A binder for this site on the DUF541 domain-containing protein from Natrialbaceae has to cover a chemically mixed surface, where charged, small polar and nonpolar residues are spread over helix, loop and strand. Any polar group it buries gives up contact with water, and the interface has to repay that cost. All structures and outcomes here are computational predictions, untested by experiment.

Target sequence: MEFAVSRDGRALVTLHEGSDTTARDEARATFVDALEALEADGPIVEWEITHVEIHELPTAPFEPYTVELAFVATVVVEADSADRAVNAGATTIDEALAAADVGTISYTSAPTASAG

Starting design, a helical minibinder of 69 residues: SELARRVYRLFRRNPRLRAEFAAELRRFMRQFAEHFRRNGQSLEEFMREFRRDLRGFLQRWFAYLARQL

The predicted pose of the binder on its target:
């Protein structure tokens, strides 16, 4: 049985930009590029970036920004139950985002599964 | 204003620091121009964001320079 498994998360992306606006813009672009690649050639079937915010401002002019992106990612898995789907889907999302190596990923809610 | 006059004196006495500020200001302008080009903003929206971001850039620089005084 196929399940759609979604997970809410946060990515922390560190980058060198000259301003708050360009830091948010470039961090979003970097993460979008990674998610699109995972959609084209990997397991992600749907994603959304729900919020982009400066996590840490530079304390000196040459130090990097750290930008937080809140996101939702969705995979489809085959499983015997919603509980097994949740576990398999969460692992799939974790491994895909870790392999993309775009920043520090953490998850903000329990994964959810729905029958497709 | 008073901070600006002290920074001006610091830059006169430290041309390397002035050059670093000028280089970073040019980088800021280049990055911001690219942002504007990519996003197709109205001029009004561009100027609002630019003023805000320039203020932040200058505030970080002035805080840093104040620690050098």
């Amino acid at each position: 049985m196929e399940f759609a498994v979604s997970r809410d998360g946060r990515a922390l992306v560190t980058l060198h930009e000259g301003s708050d606006t360009t830091a948010r813009d470039e961090a979003r672009a970097t993460f979008v590029d990674a998610l699109e690649a995972l959609e084209a050639d990997g397991p992600i079937v749907e994603w959304e970036i729900t919020h982009v915010e400066i996590h840490e401002l530079p304390t000196a002019p040459f130090e990097p920004y750290t930008v937080e992106l809140a996101f939702v990612a969705t995979v489809v898995v085959e499983a015997d139950s919603a509980d097994r789907a949740v576990n398999a889907g969460a692992t799939t999302i974790d491994e895909a985002l870790a392999a993309a190596d775009v920043g520090t990923i953490s998850y903000t809610s329990a994964p959810t599964a729905s029958a497709g | 204003s008073e901070l600006a006059r002290r920074v001006y004196r610091l830059f006169r006495r430290n041309p390397r620091l002035r050059a670093e500020f000028a280089a970073e200001l040019r980088r800021f302008m280049r990055q911001f121009a690219e942002h504007f080009r990519r996003n197709g903003q109205s001029l009004e929206e561009f100027m609002r964001e630019f003023r805000r971001d320039l203020r932040g850039f200058l505030q970080r620089w002035f805080a840093y320079l104040a620690r050098q005084l």

The starting design has no reliably predicted position on the target. Each mutant is made from the best design so far and compared with it.

The first mutant combines F28E, Q31L and N39D in the binder's helix 2, and together they push predicted binding downward. They replace an aromatic ring and an amide with acids, and another amide with a hydrocarbon side chain. Added negative charge may be unwelcome at a site with several acids of its own, but neither design docks convincingly, so there are no contacts to explain the result. The starting design stays.

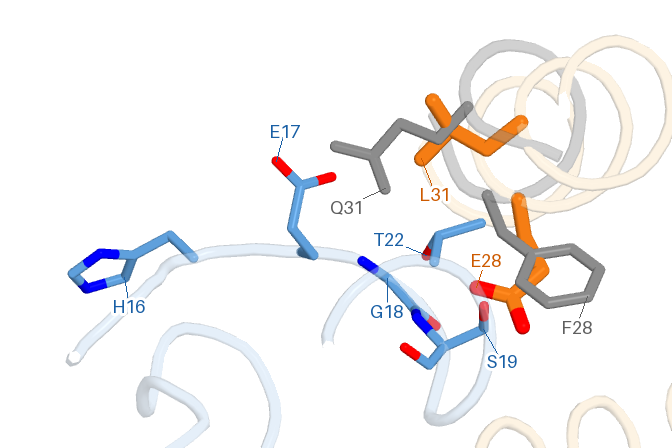
F28E and Q31L near target His16, Glu17, Gly18, Ser19 and Thr22, with old side chains in gray, new ones in orange and target residues in blue. In every panel, a dashed line is a polar contact in that particular model; the description keeps to bonds found in a majority of the models.

The effect of H35R, also in helix 2, is to reduce predicted target engagement. A compact ring gives way to a long, flexible cation, and the binder still has no dependable placement. Positive charge at this position is apparently not enough to anchor it, and the mutation is dropped.

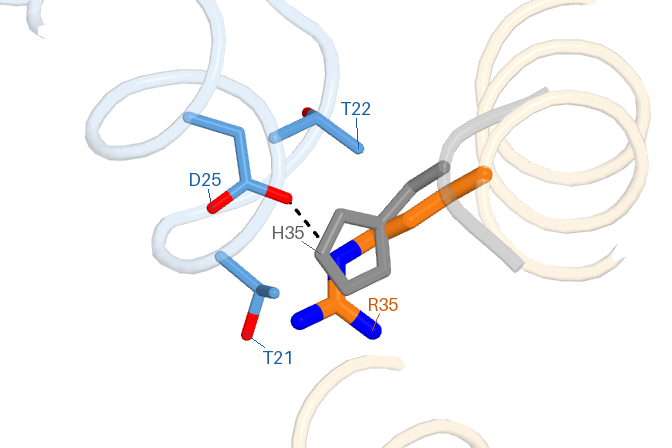
H35R beside target Thr21, Thr22 and Asp25.

The pair P15A and H35Y improves predicted affinity for the target, and the binder now settles into a defined position. Both mutations are in helix 2. Binder Ala15 makes no lasting contact, while Tyr35 lies against target Thr21, Thr22 and Asp25. A broad aromatic ring plausibly covers these short side chains better than histidine or arginine does. Replacing proline could also affect the helix itself, so the credit cannot be divided. Both mutations are carried forward.

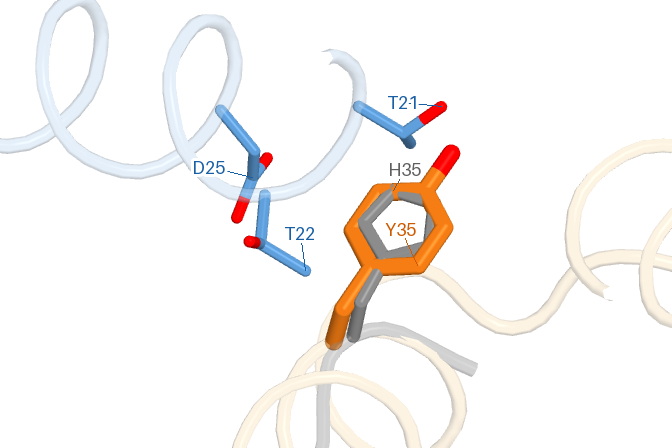
H35Y beside target Thr21, Thr22 and Asp25.

Together, Q31G, R38Y and R60E push predicted binding sharply downward, and the defined placement is lost. In the best design so far, binder Gln31 rests against target Glu17 and hydrogen-bonds to the backbone of Gly18. Binder Arg38, further along helix 2, forms a salt bridge with target Asp25. On helix 3, binder Arg60 pairs with target Asp20 and hydrogen-bonds to Tyr65. The mutant removes all three side chains, puts an acid where a cation faced an acid, and introduces a glycine that may loosen the helix. Any of these could contribute, and none is kept.

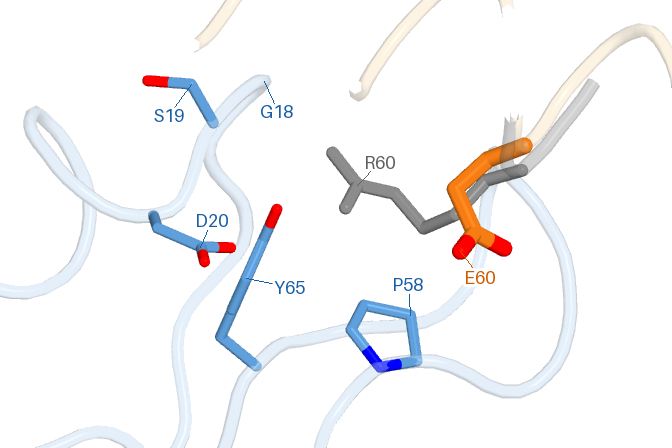
R60E with target Gly18, Ser19, Asp20, Pro58 and Tyr65.

With E34R, modelled target engagement is improved relative to the best design so far. The glutamate on binder helix 2 has no stable partner, whereas the arginine forms salt bridges with target Glu17 and Glu26 and also lies along Glu26. The charge reversal probably turns repulsion into attraction. Nearby, binder Gln31 gains a hydrogen bond to the backbone of target His16 and a contact with Thr22, and binder Arg38 reaches target Ala29. A close approach between like charges, binder Arg52 and target Arg24, also disappears. E34R is kept.

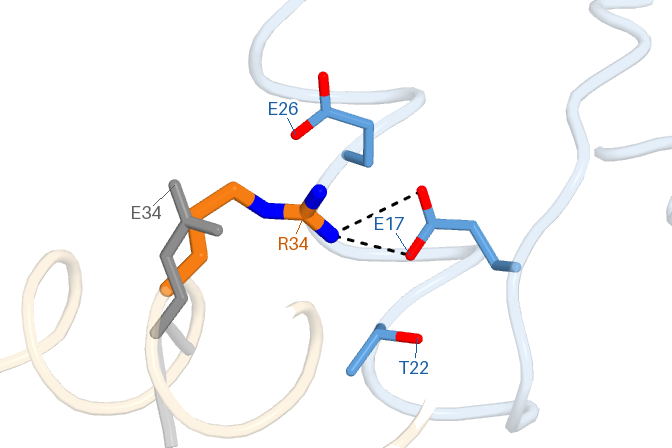
E34R with target Glu17, Thr22 and Glu26.

F32Y, which adds a hydroxyl to a ring on helix 2, improves predicted affinity. Both the old and new rings sit against target Thr21 and Thr22, and the only contact change is the loss of a hydrogen bond from binder Asp53 to target Ser19. The contacts therefore do not explain the gain, although a more polar ring may suit this hydroxyl-rich patch. Tyr32 joins the best design so far.

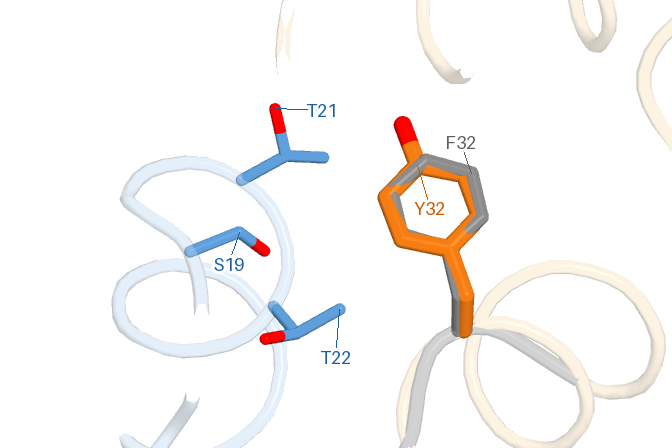
F32Y next to target Ser19, Thr21 and Thr22.

Basically, E24R with R60Q pushes predicted binding downward. Binder position 24, in helix 2, touches target Phe62 with either side chain. On helix 3, binder Arg60 at this stage hydrogen-bonds to target Tyr65 and the backbone of Gly18, while the shorter glutamine only grazes target Pro61 and Tyr65. Contacts shift elsewhere too: binder Phe28 and Arg34 lose some packing, binder Trp61 moves from target Pro61 to Phe62, and binder Arg52 gains a hydrogen bond to target Thr21. Losing the bonds at position 60 is a likely cause, but the two mutations are not tested separately. Both are discarded.

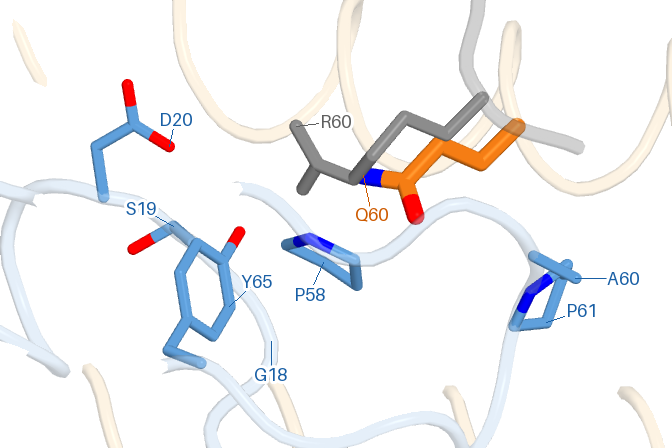
R60Q among target Gly18, Ser19, Asp20, Pro58, Ala60, Pro61 and Tyr65.

After A4E, predicted target engagement is comparable to that of the best design so far. This position is on binder helix 1, and neither alanine nor glutamate makes a persistent contact with the target. The added charge seems too remote to matter, and the binder keeps Ala4.

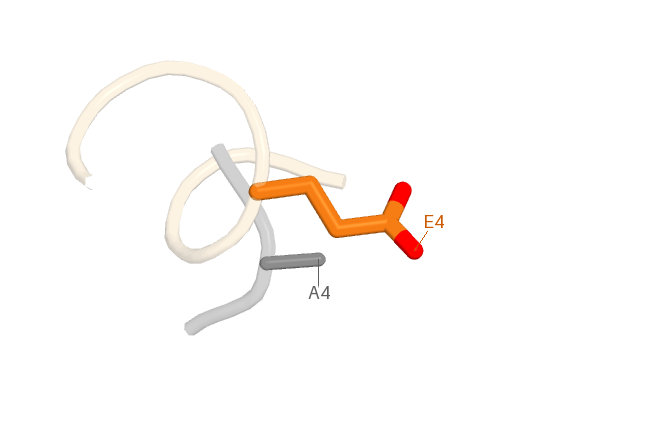
A4E, with no target residue close enough to be drawn.

R67E leaves predicted affinity about as it is. Binder Arg67, near the end of helix 3, hydrogen-bonds to the backbone of target Thr59, and glutamate finds no partner there. Meanwhile binder Arg52 picks up a hydrogen bond to target Thr21. Either the bond at the helix end is worth little or the new one offsets its loss. The mutation is not adopted.

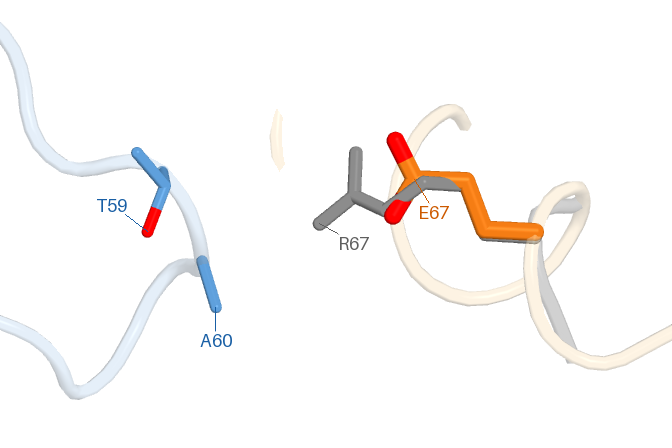
R67E near target Thr59 and Ala60.

D53L drives predicted binding far downward, leaving the binder without a credible docking position. Binder Asp53, on helix 3, fits against target Ser19 and hydrogen-bonds to Thr21. Leucine has a similar branched shape but cannot accept a hydrogen bond, so it may cover target hydroxyls without replacing their bonds to water. Even on an acidic target, an acid can be useful where its immediate neighbours are hydrogen-bond donors. The aspartate stays.

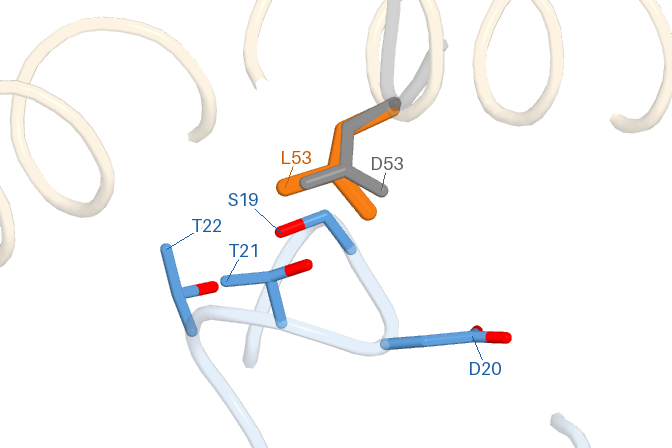
D53L laid onto the earlier design's pose, with target Ser19, Asp20, Thr21 and Thr22.

The combined effect of Q31F, Y32S and W61M is greatly reduced predicted engagement, again with no reliable placement. Before the change, binder Gln31 hydrogen-bonds to the backbone of target His16 and Gly18, binder Tyr32 covers target Thr21 and Thr22, and binder Trp61 on helix 3 leans on target Pro61. A phenylalanine side chain cannot make those hydrogen bonds, serine offers little packing surface, and methionine lacks the flat face of tryptophan. The share of each in the loss is unknown, and all three are rejected.

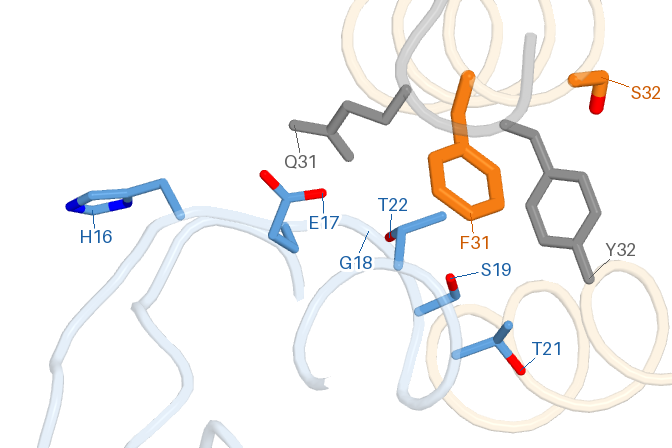
Q31F and Y32S laid onto the earlier design's pose, with target His16, Glu17, Gly18, Ser19, Thr21 and Thr22.

The mutant carrying A19R, E20L and G56R improves predicted affinity. Binder Leu20, on helix 2, meets target Phe62, where the glutamate had no regular contact, and binder Arg52 gains a hydrogen bond to target Thr21. Positions 19 in helix 2 and 56 in helix 3 have no steady partner before or after. Leucine against an aromatic ring is the most direct explanation, but the set also makes the binder more positive, which could attract the target's acids from a distance. All three mutations are carried forward as a group.

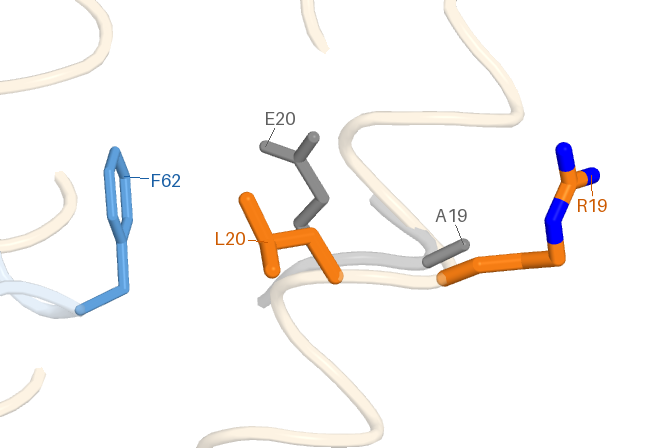
E20L and A19R with target Phe62.

Basically, R12M moves predicted binding neither up nor down. Neither side chain at this helix 1 position holds a contact with the target. As with A4E, making this helix less positive has little effect, which suggests that the location of a charge matters more than the total. The binder retains Arg12.

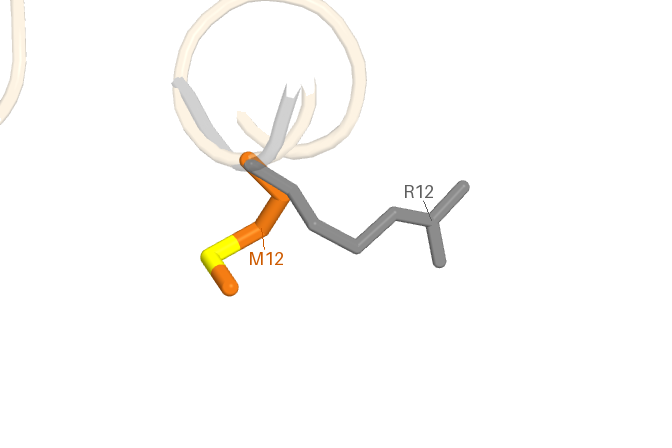
R12M, with no target residue near enough to be shown.

With Y32I, modelled target engagement is much reduced. Binder Tyr32 spans target Thr21 and Thr22, but isoleucine reaches only Thr22. Packing is also lost further along helix 2, between binder Arg34 and target Glu26, binder Tyr35 and target Thr22, and binder Arg38 and target Ala29. The short, beta-branched side chain may change how the whole helix sits. A hydrogen bond from binder Asp53 to target Ser19 and a salt bridge from binder Arg60 to target Asp20 return without making up the difference, so the tyrosine stays.

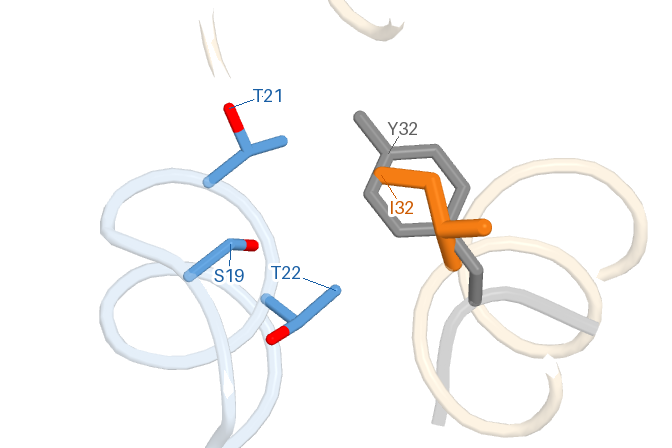
Y32I next to target Ser19, Thr21 and Thr22.

Y32M, at the same position, weakens predicted affinity. Methionine also touches target Thr22 and misses Thr21, but the neighbouring packing survives, which may be why it costs less than isoleucine. Phenylalanine and tyrosine both span the two threonines, so a ring appears to supply the needed reach. The bond from binder Asp53 to target Ser19 reappears here too, a reminder that an extra hydrogen bond need not mean a better design. The mutation is dropped.

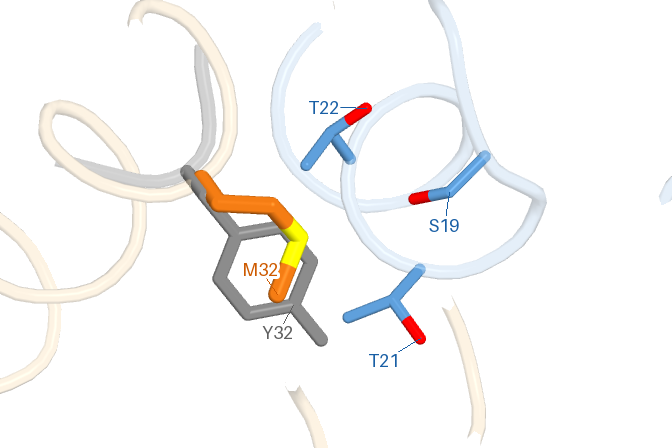
Y32M next to target Ser19, Thr21 and Thr22.

Together, L20D, R34K and Y35T push predicted binding steeply downward, and the binder no longer docks in a defined way. All three alter contact residues on helix 2. Aspartate replaces the leucine that meets target Phe62. Lysine keeps the positive charge but lacks the broad guanidinium group that bridges target Glu17 and Glu26, and threonine is probably too small to cover target Thr21, Thr22 and Asp25 as tyrosine does. This mutant cannot show which loss matters most, and none of its mutations is kept.

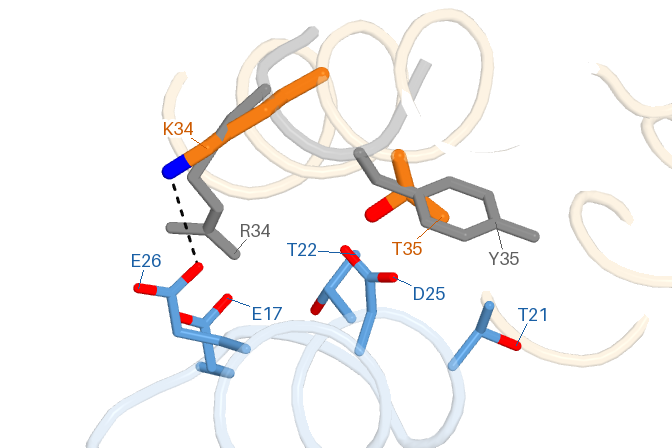
Y35T and R34K with target Glu17, Thr21, Thr22, Asp25 and Glu26.

The effect of Q31M is a large reduction in predicted engagement. Methionine preserves the packing against target Glu17 and Thr22 but loses the hydrogen bonds to the backbone of His16 and Gly18. Binder Tyr32 also slips off target Thr21, and new hydrogen bonds from binder Glu24 and Arg27 to target His16 do not compensate. Because the two side chains are similar in size, this single mutation points to the amide as the important feature. That fits the poor results of the combined mutants with leucine, glycine or phenylalanine here, and the glutamine stays.

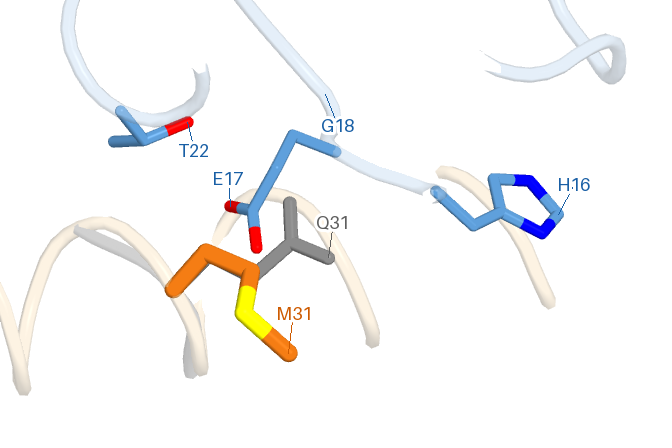
Q31M with target His16, Glu17, Gly18 and Thr22.

The pair L20D and N39Q weakens predicted affinity. Binder position 39, late in helix 2, hydrogen-bonds to target Asp25 with either amide, and binder Arg38 gains some packing against the same acid. Binder Asp20, however, loses the contact that leucine makes with target Phe62. That loss, along with the added negative charge, is the likelier cause, though neither mutation is tested alone. Both are discarded.

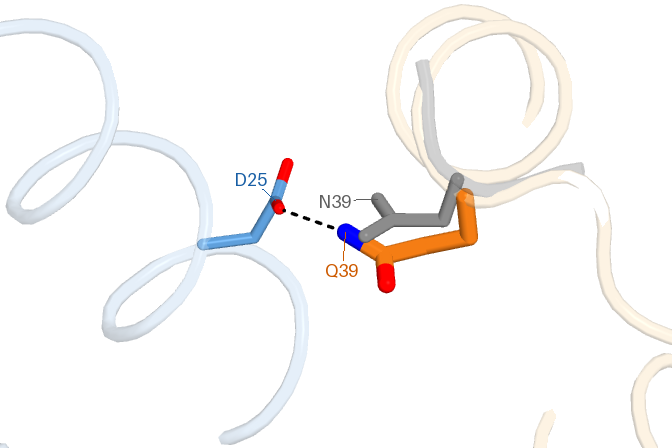
N39Q beside target Asp25.

The best design overall carries P15A, A19R, E20L, F32Y, E34R, H35Y and G56R. It is predicted to bind far better than the starting design, and its interface is modelled with confidence.

Final sequence: SELARRVYRLFRRNARLRRLFAAELRRFMRQYARYFRRNGQSLEEFMREFRRDLRRFLQRWFAYLARQL

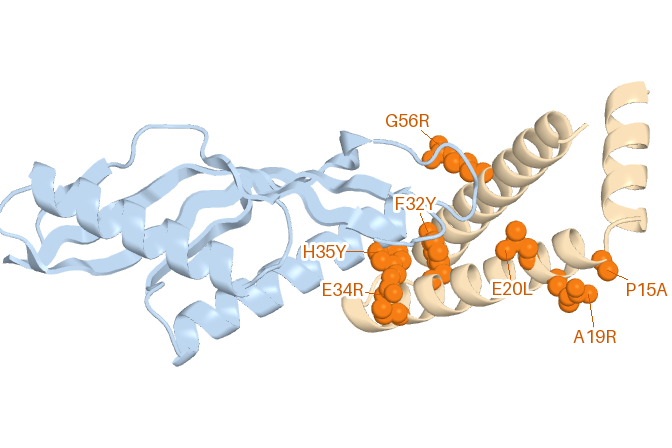
The whole final complex, with the target in pale blue, the binder in pale orange and the side chains that differ from the start as orange spheres.

The predictions favor a binder whose helix 2 matches each part of the site with a different kind of side chain. At binder position 31 they favor glutamine, whose amide bonds to the loop backbone of target His16 and Gly18. At positions 32 and 35 they favor tyrosine rings lying over target Thr21 and Thr22. The target's Glu17, Asp25 and Glu26 are met by binder Arg34 and Arg38, with an amide at 39 adding a hydrogen bond. Of the two arginines, only Arg34 is supported by a single mutation.

On helix 3, the predictions favor binder Asp53 as a hydrogen-bond acceptor for target Thr21, and probably binder Arg60 for its reach to target Tyr65. The target's nonpolar loop around Pro61 and Phe62 is covered by binder Leu20, Trp61 and Tyr64, although the case for these rests on combined mutants or contacts alone. Binder positions 4, 12 and 67 tolerate the charge changes tried. The changes to avoid are nonpolar replacements at 31 or 53, loss of the ring at 32 or 35, and probably acids at 20 or 60, where they would face a hydrophobic ring or sit near another acid.